Student: The target is a DUF1488 family protein from an unclassified Burkholderia.

Target sequence: MDRSSLVWAGVPHSSDGVVFQIQVGRGLQRFHIPRSILERAFDLERLASDARQIECFYEHLAPILAVARKARSIAKADTVSLKVADFVRTGSAWTGQDSWVVTR

Starting antibody Fv: VH: EVQLVESGGGVVQPGGSLRLSCVASGFTLHIYPINWVRQAPGKGLEWVAFVLFVINEKYYAESVRGRFTISRDDSKNTVFLQMDSLRPEDTAIYYCAKENNDVSDSSYEVVLLHWGQGTLVTVSS VL: QSALTQPASVSGSPGQSITISCTGTSSDIIDGPPISWYRQHPGEAPKAIIFDASHRPSGISNRFSGSKFGNTASLTISGLQAEDEADYYCAAIVVGGRWLFGGGTKVTVL

In silico complex, binder last:
Amino acid sequence: MDRSSLVWAGVPHSSDGVVFQIQVGRGLQRFHIPRSILERAFDLERLASDARQIECFYEHLAPILAVARKARSIAKADTVSLKVADFVRTGSAWTGQDSWVVTR
Amino acid sequence: EVQLVESGGGVVQPGGSLRLSCVASGFTLHIYPINWVRQAPGKGLEWVAFVLFVINEKYYAESVRGRFTISRDDSKNTVFLQMDSLRPEDTAIYYCAKENNDVSDSSYEVVLLHWGQGTLVTVSS
Amino acid sequence: QSALTQPASVSGSPGQSITISCTGTSSDIIDGPPISWYRQHPGEAPKAIIFDASHRPSGISNRFSGSKFGNTASLTISGLQAEDEADYYCAAIVVGGRWLFGGGTKVTVL
């Protein structure tokens, strides 16, 4: 696991998921993982508190960082929002037809 | 209200040990990074260590790695800094600080916003 | 290893503006780490006065302003007052989640 690339993480005032910054190559990039992805991909309970969102983020840090590194943007966007389609369907915890997401 | 209170400082001989405590209130210790920062007399601030308990991640400055260890008391919302093999250059005021990692509409409040009052460690013969 | 370089001291007269520089070793600053500034009066704990290069925490006077350009962050104190005499530190949170402090700048009000 490559936890050493993470700089910081926090919950935005909107309470919509987690914003974080990681090293990508020689630079830093900010990302946003929406609450909906934490719910759909990582089994976060509905209406979870900010504390639960950040806990869920850290509990699944490795797959989230792996997706974030692939999803980086060369546009001048300060923050790249992750999407459900960015998650790899190779996870051993995923079963059934609706659990698989094709990496873009 | 966020508060941090350090204690456990004192005078020890070189090679001795001390255990510092940082008692936290007003926030969840489990998910927020807690940092130890020290300041030798007449010198600047030096980051020492941080802990993020939710993933059991602990990092130490090279100057203290192998000698200092962070732990917690789950029942008392308290972080400990165990300092072994103390050297004269470890003489400092030791602060614990809570990292504030909030995102607003236009800014990232990533800052050591809450500090304790500090506890003095003196390592001398 | 990365370092944050500050001048050792800066002085000014009451009512003037002064600027303290903080220069990192990294050349990529557009999406660089968040920069924060701390003021420390003698015998007191540091107090955060600027975060994310240019924003003030609640309760900090608007005489304090910050900016970032290139690989340099700057703290400006306008309308200098005797109470501004203190030590000032820049800091960055860096890869791995650790904090890096500048060496500090002593501000003297003449």
């Amino acid at each position: 696991m490559d936890r050493s690339s993470l700089v910081w993480a926090g919950v935005p005032h909107s309470s919509d998921g987690v914003v974080f910054q990681i090293q990508v190559g020689r630079g830093l990039q900010r990302f946003h993982i929406p609450r909906s992805i934490l719910e759909r991909a990582f089994d976060l309970e509905r209406l979870a508190s900010d504390a639960r969102q950040i806990e869920c983020f850290y509990e699944h840090l490795a797959p989230i960082l792996a997706v974030a590194r692939k999803a980086r943007s060369i546009a001048k966007a300060d923050t790249v929002s992750l999407k459900v389609a960015d998650f790899v369907r190779t996870g051993s915890a995923w079963t059934g037809q609706d659990s698989w997401v094709v990496t873009r | 209200e966020v508060q941090l209170v350090e204690s456990g400082g004192g005078v020890v001989q070189p090679g001795g040990s001390l255990r510092l405590s940082c008692v936290a209130s007003g926030f969840t210790l489990h998910i927020y990074p807690i940092n130890w920062v020290r300041q030798a007399p007449g010198k600047g601030l030096e980051w020492v260590a941080f802990v993020l308990f939710v993933i059991n991640e602990k990092y130490y400055a090279e100057s203290v790695r192998g000698r200092f260890t962070i732990s917690r008391d789950d029942s008392k919302n308290t972080v400990f800094l165990q300092m072994d093999s103390l050297r004269p250059e470890d003489t400092a005021i030791y602060y614990c600080a809570k990292e504030n990692n909030d995102v607003s509409d236009s800014s990232y409040e990533v800052v050591l916003l809450h500090w304790g009052q500090g506890t003095l460690v003196t390592v001398s013969s | 290893q990365s370092a944050l370089t500050q001048p050792a001291s800066v002085s000014g007269s009451p009512g003037q503006s002064i600027t303290i520089s903080c220069t990192g070793t990294s050349s990529d600053i557009i999406d660089g780490p968040p920069i924060s500034w701390y003021r420390q009066h003698p015998g007191e704990a540091p107090k955060a006065i600027i975060f994310d290069a240019s924003h003030r925490p609640s309760g900090i006077s608007n005489r304090f302003s910050g900016s970032k350009f290139g690989n340099t962050a700057s703290l400006t104190i306008s309308g200098l007052q005797a109470e501004d005499e203190a030590d000032y530190y820049c800091a960055a949170i860096v890869v791995g989640g650790r904090w890096l402090f500048g060496g500090g700048t002593k501000v003297t009000v003449l």

Tutor: All the structures and binding effects here are computed predictions, not measurements.

Student: Numbering each chain sequentially, would heavy I31→G/heavy Y108→R/light G97→T be expected to raise or lower binding? I31 rests against target A51, I54 and E55. Y108 lies against target W8 and R30, hydrogen-bonding to R30 and T79, while G97 grazes target L6 and V7.

Tutor: Lower it sharply, most likely. No reliable bound structure emerges. Glycine strips away a hydrophobic contact and arginine brings positive charge near target R30, but the blame can't be assigned to one mutation.

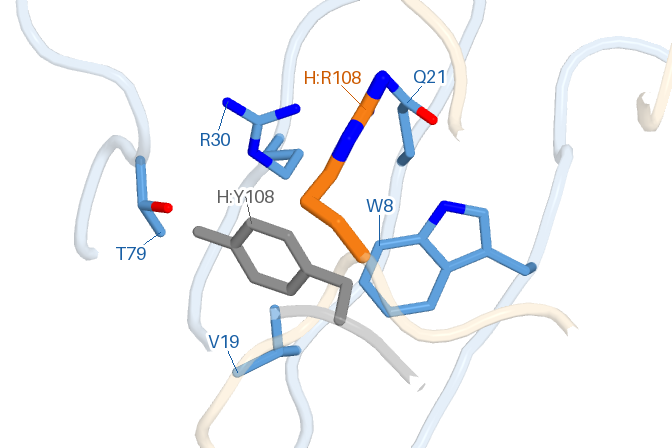
Heavy Y108→R near target W8, R30 and T79, with the old side chain gray, the new one orange and target residues blue. Each close-up shows one of several predicted models, with close polar atoms joined by dashes; some don't hold up in repeat predictions, and the text doesn't count them.

Student: Rate light I93→S. The isoleucine sits against target V7 and W8.

Tutor: Harmful, most likely, and the binding mode becomes uncertain. Small, polar serine probably can't cover those hydrophobic side chains.

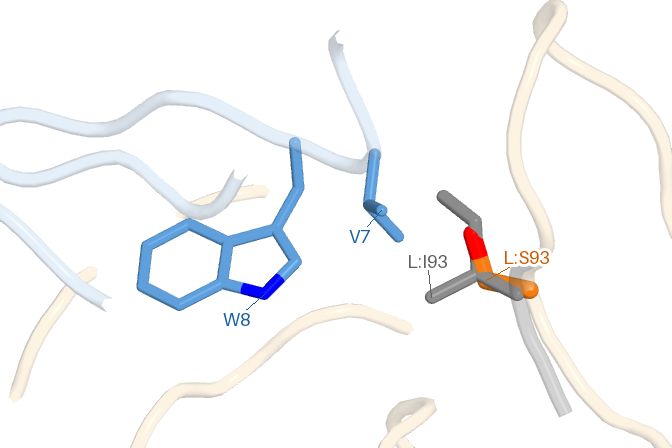
Light I93→S beside target V7 and W8.

Student: Heavy I55 leans on target Y58. What happens with I55→T?

Tutor: Predicted binding decreases, with no dependable placement of the antibody. Threonine keeps the branching but is shorter and more polar, presumably a poorer partner for the ring.

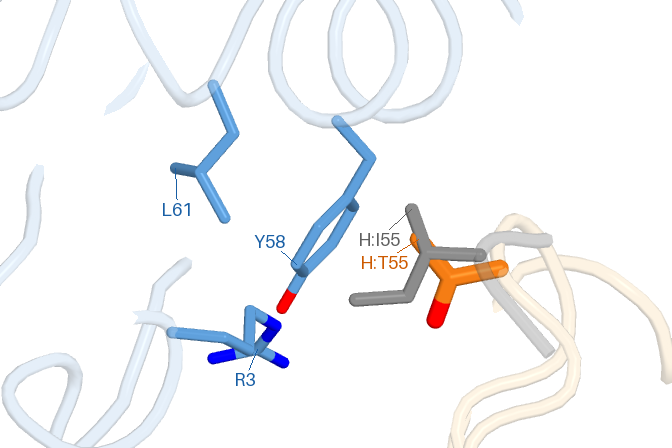
Heavy I55→T with target R3, Y58 and L61.

Student: Would heavy Y108→M alone, replacing the ring by target W8, R30 and T79, be predicted to raise or lower binding?

Tutor: Lower it, most likely. The modelled complex is too uncertain to read. Methionine has neither the flat ring nor the hydroxyl, and either loss could matter.

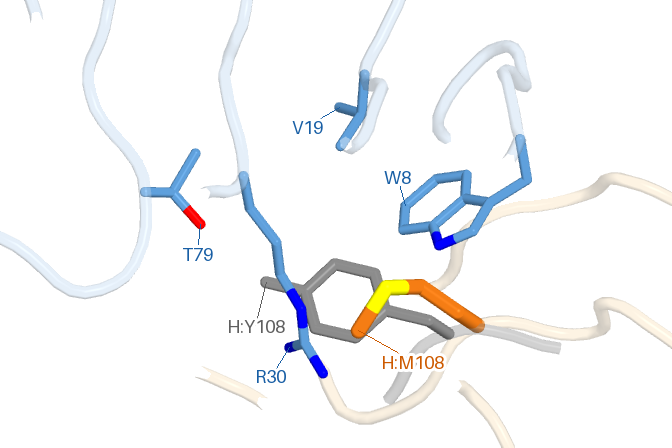
Heavy Y108→M among target W8, V19, R30 and T79.

Student: Rate heavy E57→M/Y108→F. E57 forms a salt bridge with target R3, and Y108 has those same contacts.

Tutor: Beneficial, most likely, so this becomes the current lead. F108 nestles against target W8, V19 and R30 without tyrosine's hydrogen bonds, and M57 only brushes R3. Backbone hydrogen bonds appear from heavy I55 to target R3 and from heavy V103 to target V11. Neither mutation earns the credit alone, but the ring at 108 seems to matter more than its hydroxyl.

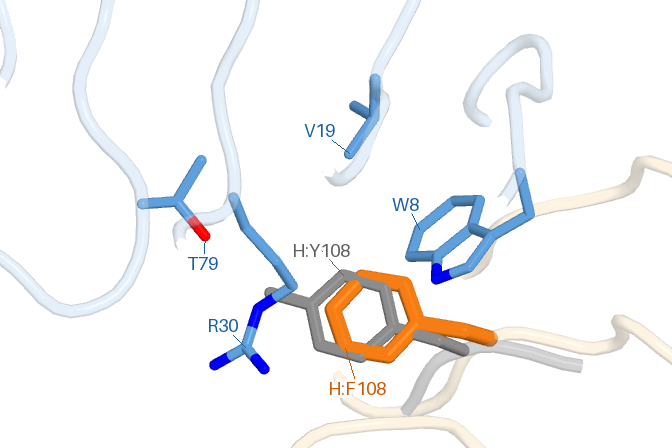
Heavy Y108→F among target W8, V19, R30 and T79.

Student: Heavy L52 contacts target Y58. Suppose we introduce L52→F?

Tutor: Predicted binding decreases steeply, and no trustworthy arrangement is found. Pairing aromatic rings sounds attractive, but the space may only suit something leucine's size.

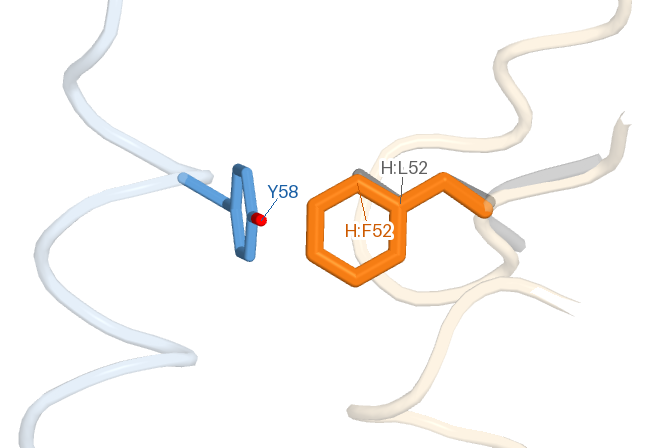
Heavy L52→F beside target Y58.

Student: And would heavy L52→Y, against the same target Y58, be expected to raise or lower binding?

Tutor: Lower it, most likely. Y52 still meets Y58, but heavy V54 shifts from target Y58 to I54, and heavy H30 and I31 lose their packing against target E55. Bulk probably displaces the neighbors, though the contacts don't explain why tyrosine fares less badly than phenylalanine.

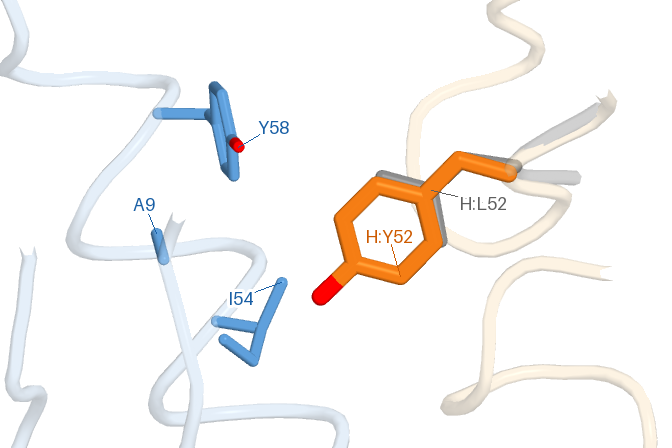
Heavy L52→Y with target A9, I54 and Y58.

Student: Rate light V95→P. The valine touches target S5 and Q23.

Tutor: Beneficial, most likely, and it is carried forward. Proline contacts target V7 and Q23, and heavy N101 regains a hydrogen bond to the target A9 backbone. Some contacts go, including heavy V103's bond to target V11 and heavy S104's contact with target H13. Proline may stiffen the light CDR3 loop in a useful shape.

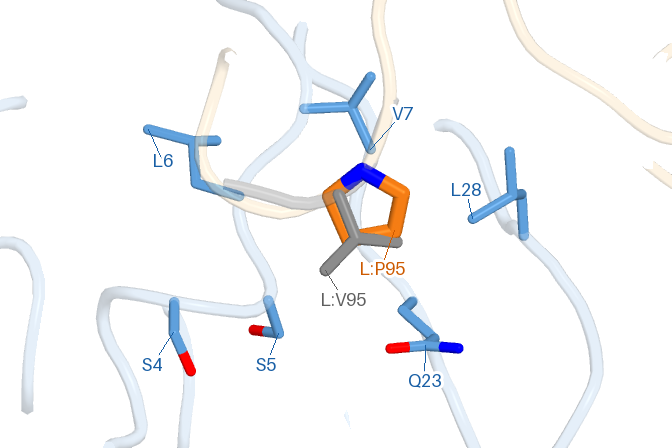
Light V95→P near target S5, V7, Q23 and L28.

Student: Heavy D102 only skims target V11 and H13. What does D102→E do?

Tutor: Predicted binding increases, making this the current lead. Glutamate keeps the charge and adds reach, yet skims the same residues, so the contacts don't explain the gain.

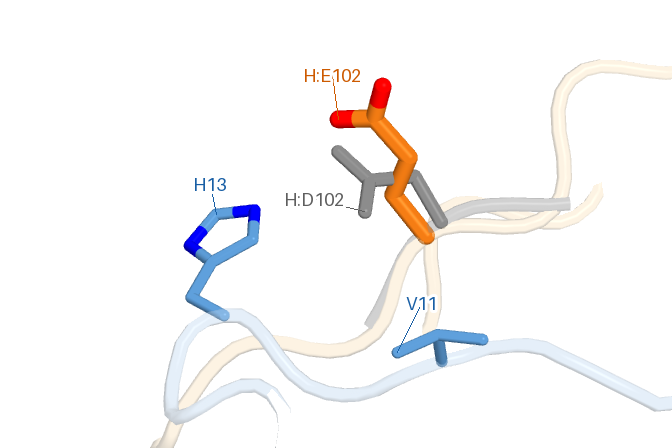
Heavy D102→E near target V11 and H13.

Student: Would light G96→H/G97→V be expected to raise or lower binding? G96 makes backbone hydrogen bonds with target S4 and L6, and G97 now makes one with L6.

Tutor: Lower it, most likely. Those bonds vanish: H96 rests on S4, V97 has no lasting contact, and light I93 leaves target W8. Heavy N101 and V103 gain backbone bonds to target V11, apparently without compensating. The glycines may permit a turn that this pair resists.

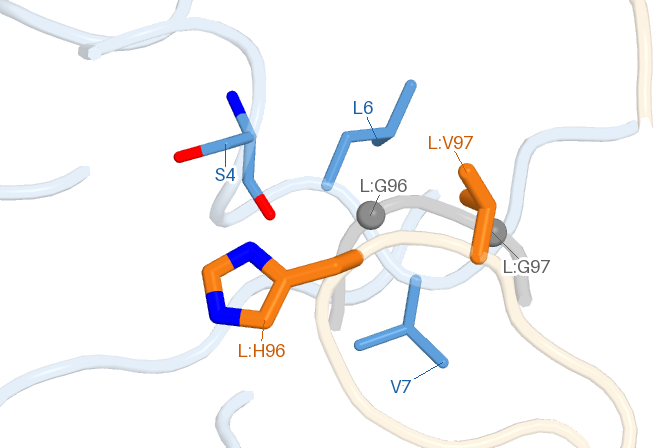
Light G96→H/G97→V alongside target S4, L6 and V7.

Student: Rate light I93→F, at the position touching target V7 and W8.

Tutor: Very harmful, most likely, leaving no credible docked structure. Since serine also loses, this spot seems to need a hydrophobic side chain of moderate size.

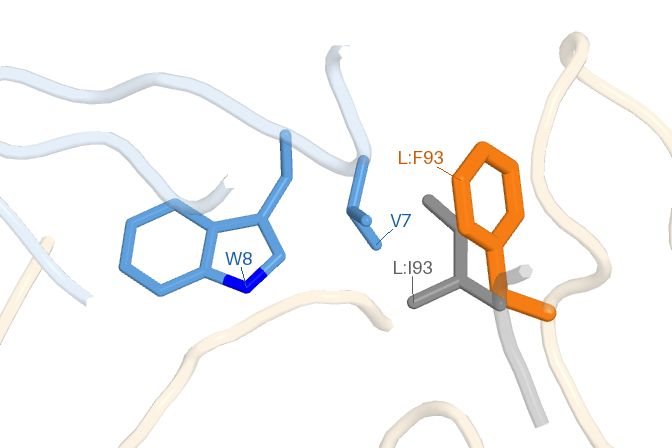
Light I93→F beside target V7 and W8.

Student: What happens with heavy I31→H, where isoleucine meets target A51, I54 and E55?

Tutor: Predicted binding drops a long way, and the antibody's position is unresolved. A polar ring probably fits this helical patch less well than a branched aliphatic chain.

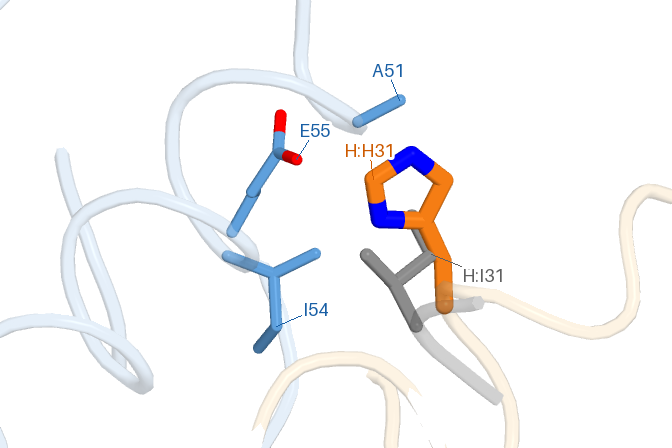
Heavy I31→H facing target A51, I54 and E55.

Student: Heavy P33 has no steady contact with the target. Would P33→K be predicted to raise or lower binding?

Tutor: Neither; predicted binding is about unchanged, so proline stays. Lysine just reaches target V7, while light P95 loses its contact there, perhaps an even trade.

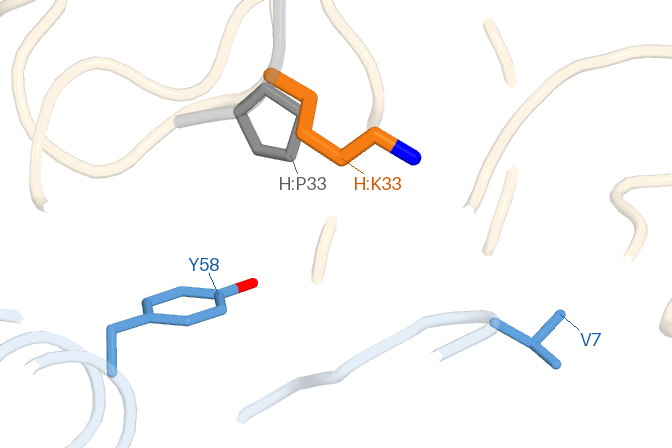
Heavy P33→K with target V7 and Y58.

Student: Rate heavy I31→K, again replacing the contact with target A51, I54 and E55.

Tutor: Strongly harmful, most likely, with no convincing complex. Target D50 and E55 might seem to invite a positive charge, but the histidine and lysine results together suggest that hydrophobic fit counts for more.

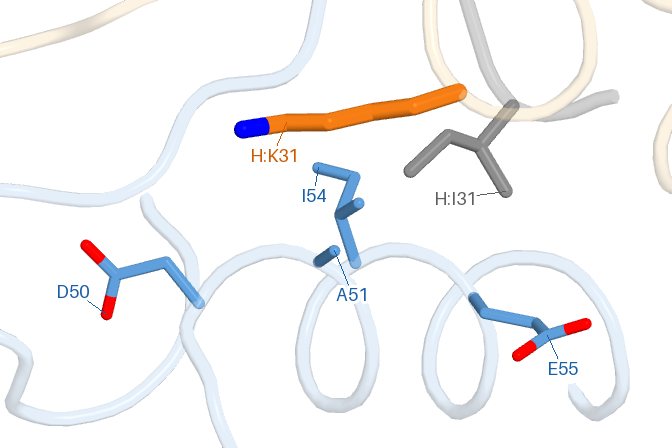
Heavy I31→K near target D50, A51, I54 and E55.

Student: Suppose we introduce heavy E99→Q/heavy E102→D/light P34→L? E99 has no steady contact, E102 grazes target V11 and H13, and P34 lies against target W8.

Tutor: Predicted binding increases, and all three enter the current lead, returning 102 to aspartate. L34 keeps the W8 contact, Q99 lightly touches W8, and D102 brushes H13. Heavy N101 now also rests on target A9, and light P95 on target L28. Leucine and one less charge may suit the tryptophan's surroundings, but the effects can't be separated.

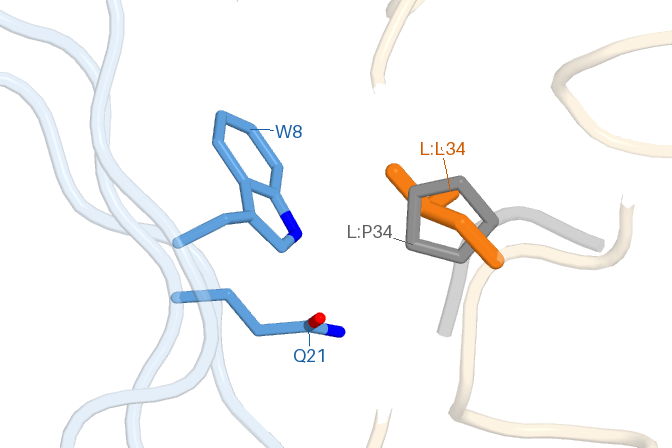
Light P34→L beside target W8 and Q21.

Student: Heavy N101 sits against target A9 and hydrogen-bonds to its backbone. Would N101→Q be expected to raise or lower binding?

Tutor: Neither, most likely, and asparagine remains. Glutamine trades that bond for glancing contacts with target A9, G10, V11, I54 and Y58, which may roughly compensate.

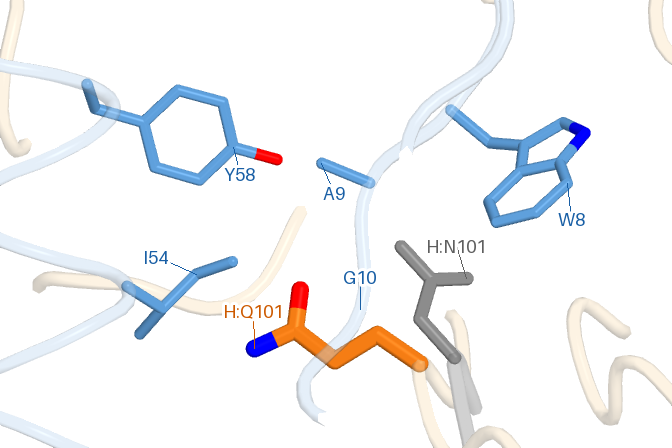
Heavy N101→Q among target A9, G10, I54 and Y58.

Student: Rate light V94→T/G96→H. V94 skims target L6 and V7, and G96 has its backbone bonds to target S4 and L6.

Tutor: Neutral, most likely, so the current lead stands. T94 brushes target V7 and H96 brushes Q23. The backbone bonds from light 96 and 97 disappear, while heavy D102 gains a possibly offsetting hydrogen bond to target H13. This casts suspicion on G97→V in the earlier pair, though the backgrounds differ.

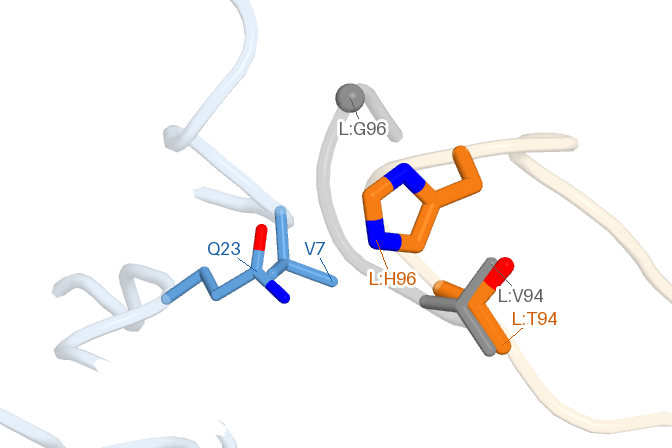
Light V94→T/G96→H near target V7 and Q23.

Student: Light D28 makes faint contact with target R26. What happens with D28→S?

Tutor: Predicted binding stays about the same, and the mutation isn't kept. Serine loses touch with R26, and heavy D102 again bonds to target H13. That peripheral charge pair probably contributes little.

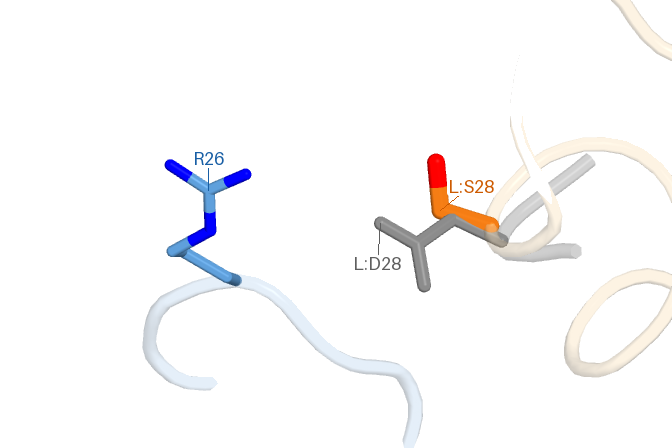
Light D28→S near target R26.

Student: Which design comes out best overall?

Tutor: The current lead, with heavy E57→M/E99→Q/Y108→F and light P34→L/V95→P. It is predicted to bind far better than the start, with a confidently modelled interface.

Final sequence: VH: EVQLVESGGGVVQPGGSLRLSCVASGFTLHIYPINWVRQAPGKGLEWVAFVLFVINMKYYAESVRGRFTISRDDSKNTVFLQMDSLRPEDTAIYYCAKQNNDVSDSSFEVVLLHWGQGTLVTVSS VL: QSALTQPASVSGSPGQSITISCTGTSSDIIDGPLISWYRQHPGEAPKAIIFDASHRPSGISNRFSGSKFGNTASLTISGLQAEDEADYYCAAIVPGGRWLFGGGTKVTVL

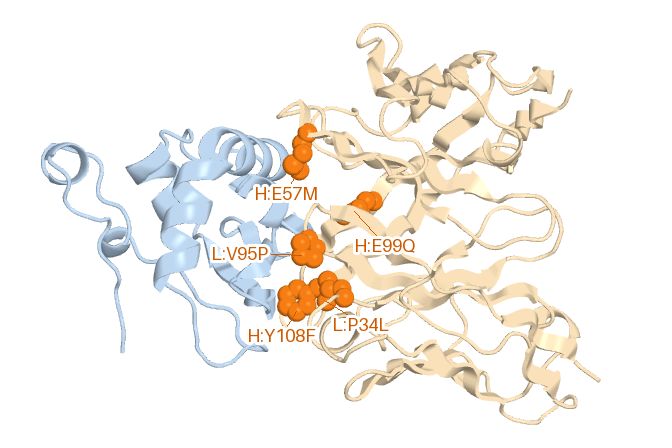
The final complex, with the target pale blue, the binder pale orange and side chains that differ from the start as orange spheres.

Student: So what does this target want from a binder?

Tutor: The predictions favor hydrophobic side chains of the right size on two patches. One centers on target W8, surrounded by heavy V103, F108 and V110 and light L34 and I93. They favor an aromatic ring at heavy 108, isoleucine at light 93, and proline at light 95, against target V7, Q23 and L28.

The other is the target helix bearing A51, I54, E55 and Y58. It suits aliphatic heavy I31, L52, V54 and I55, with heavy H30 hydrogen-bonding to E55.

Backbone hydrogen bonds link heavy V103 to target H13, and light G96 and G97 to target S4 and L6, though one variant loses the light-chain bonds at no predicted net cost. The charge pairs with target R3 and R26 appear dispensable.

The predictions disfavor rings at heavy 52, histidine or lysine at heavy 31, threonine at heavy 55, methionine at heavy 108, serine or phenylalanine at light 93, and putting histidine and valine together in place of the light 96 and 97 glycines.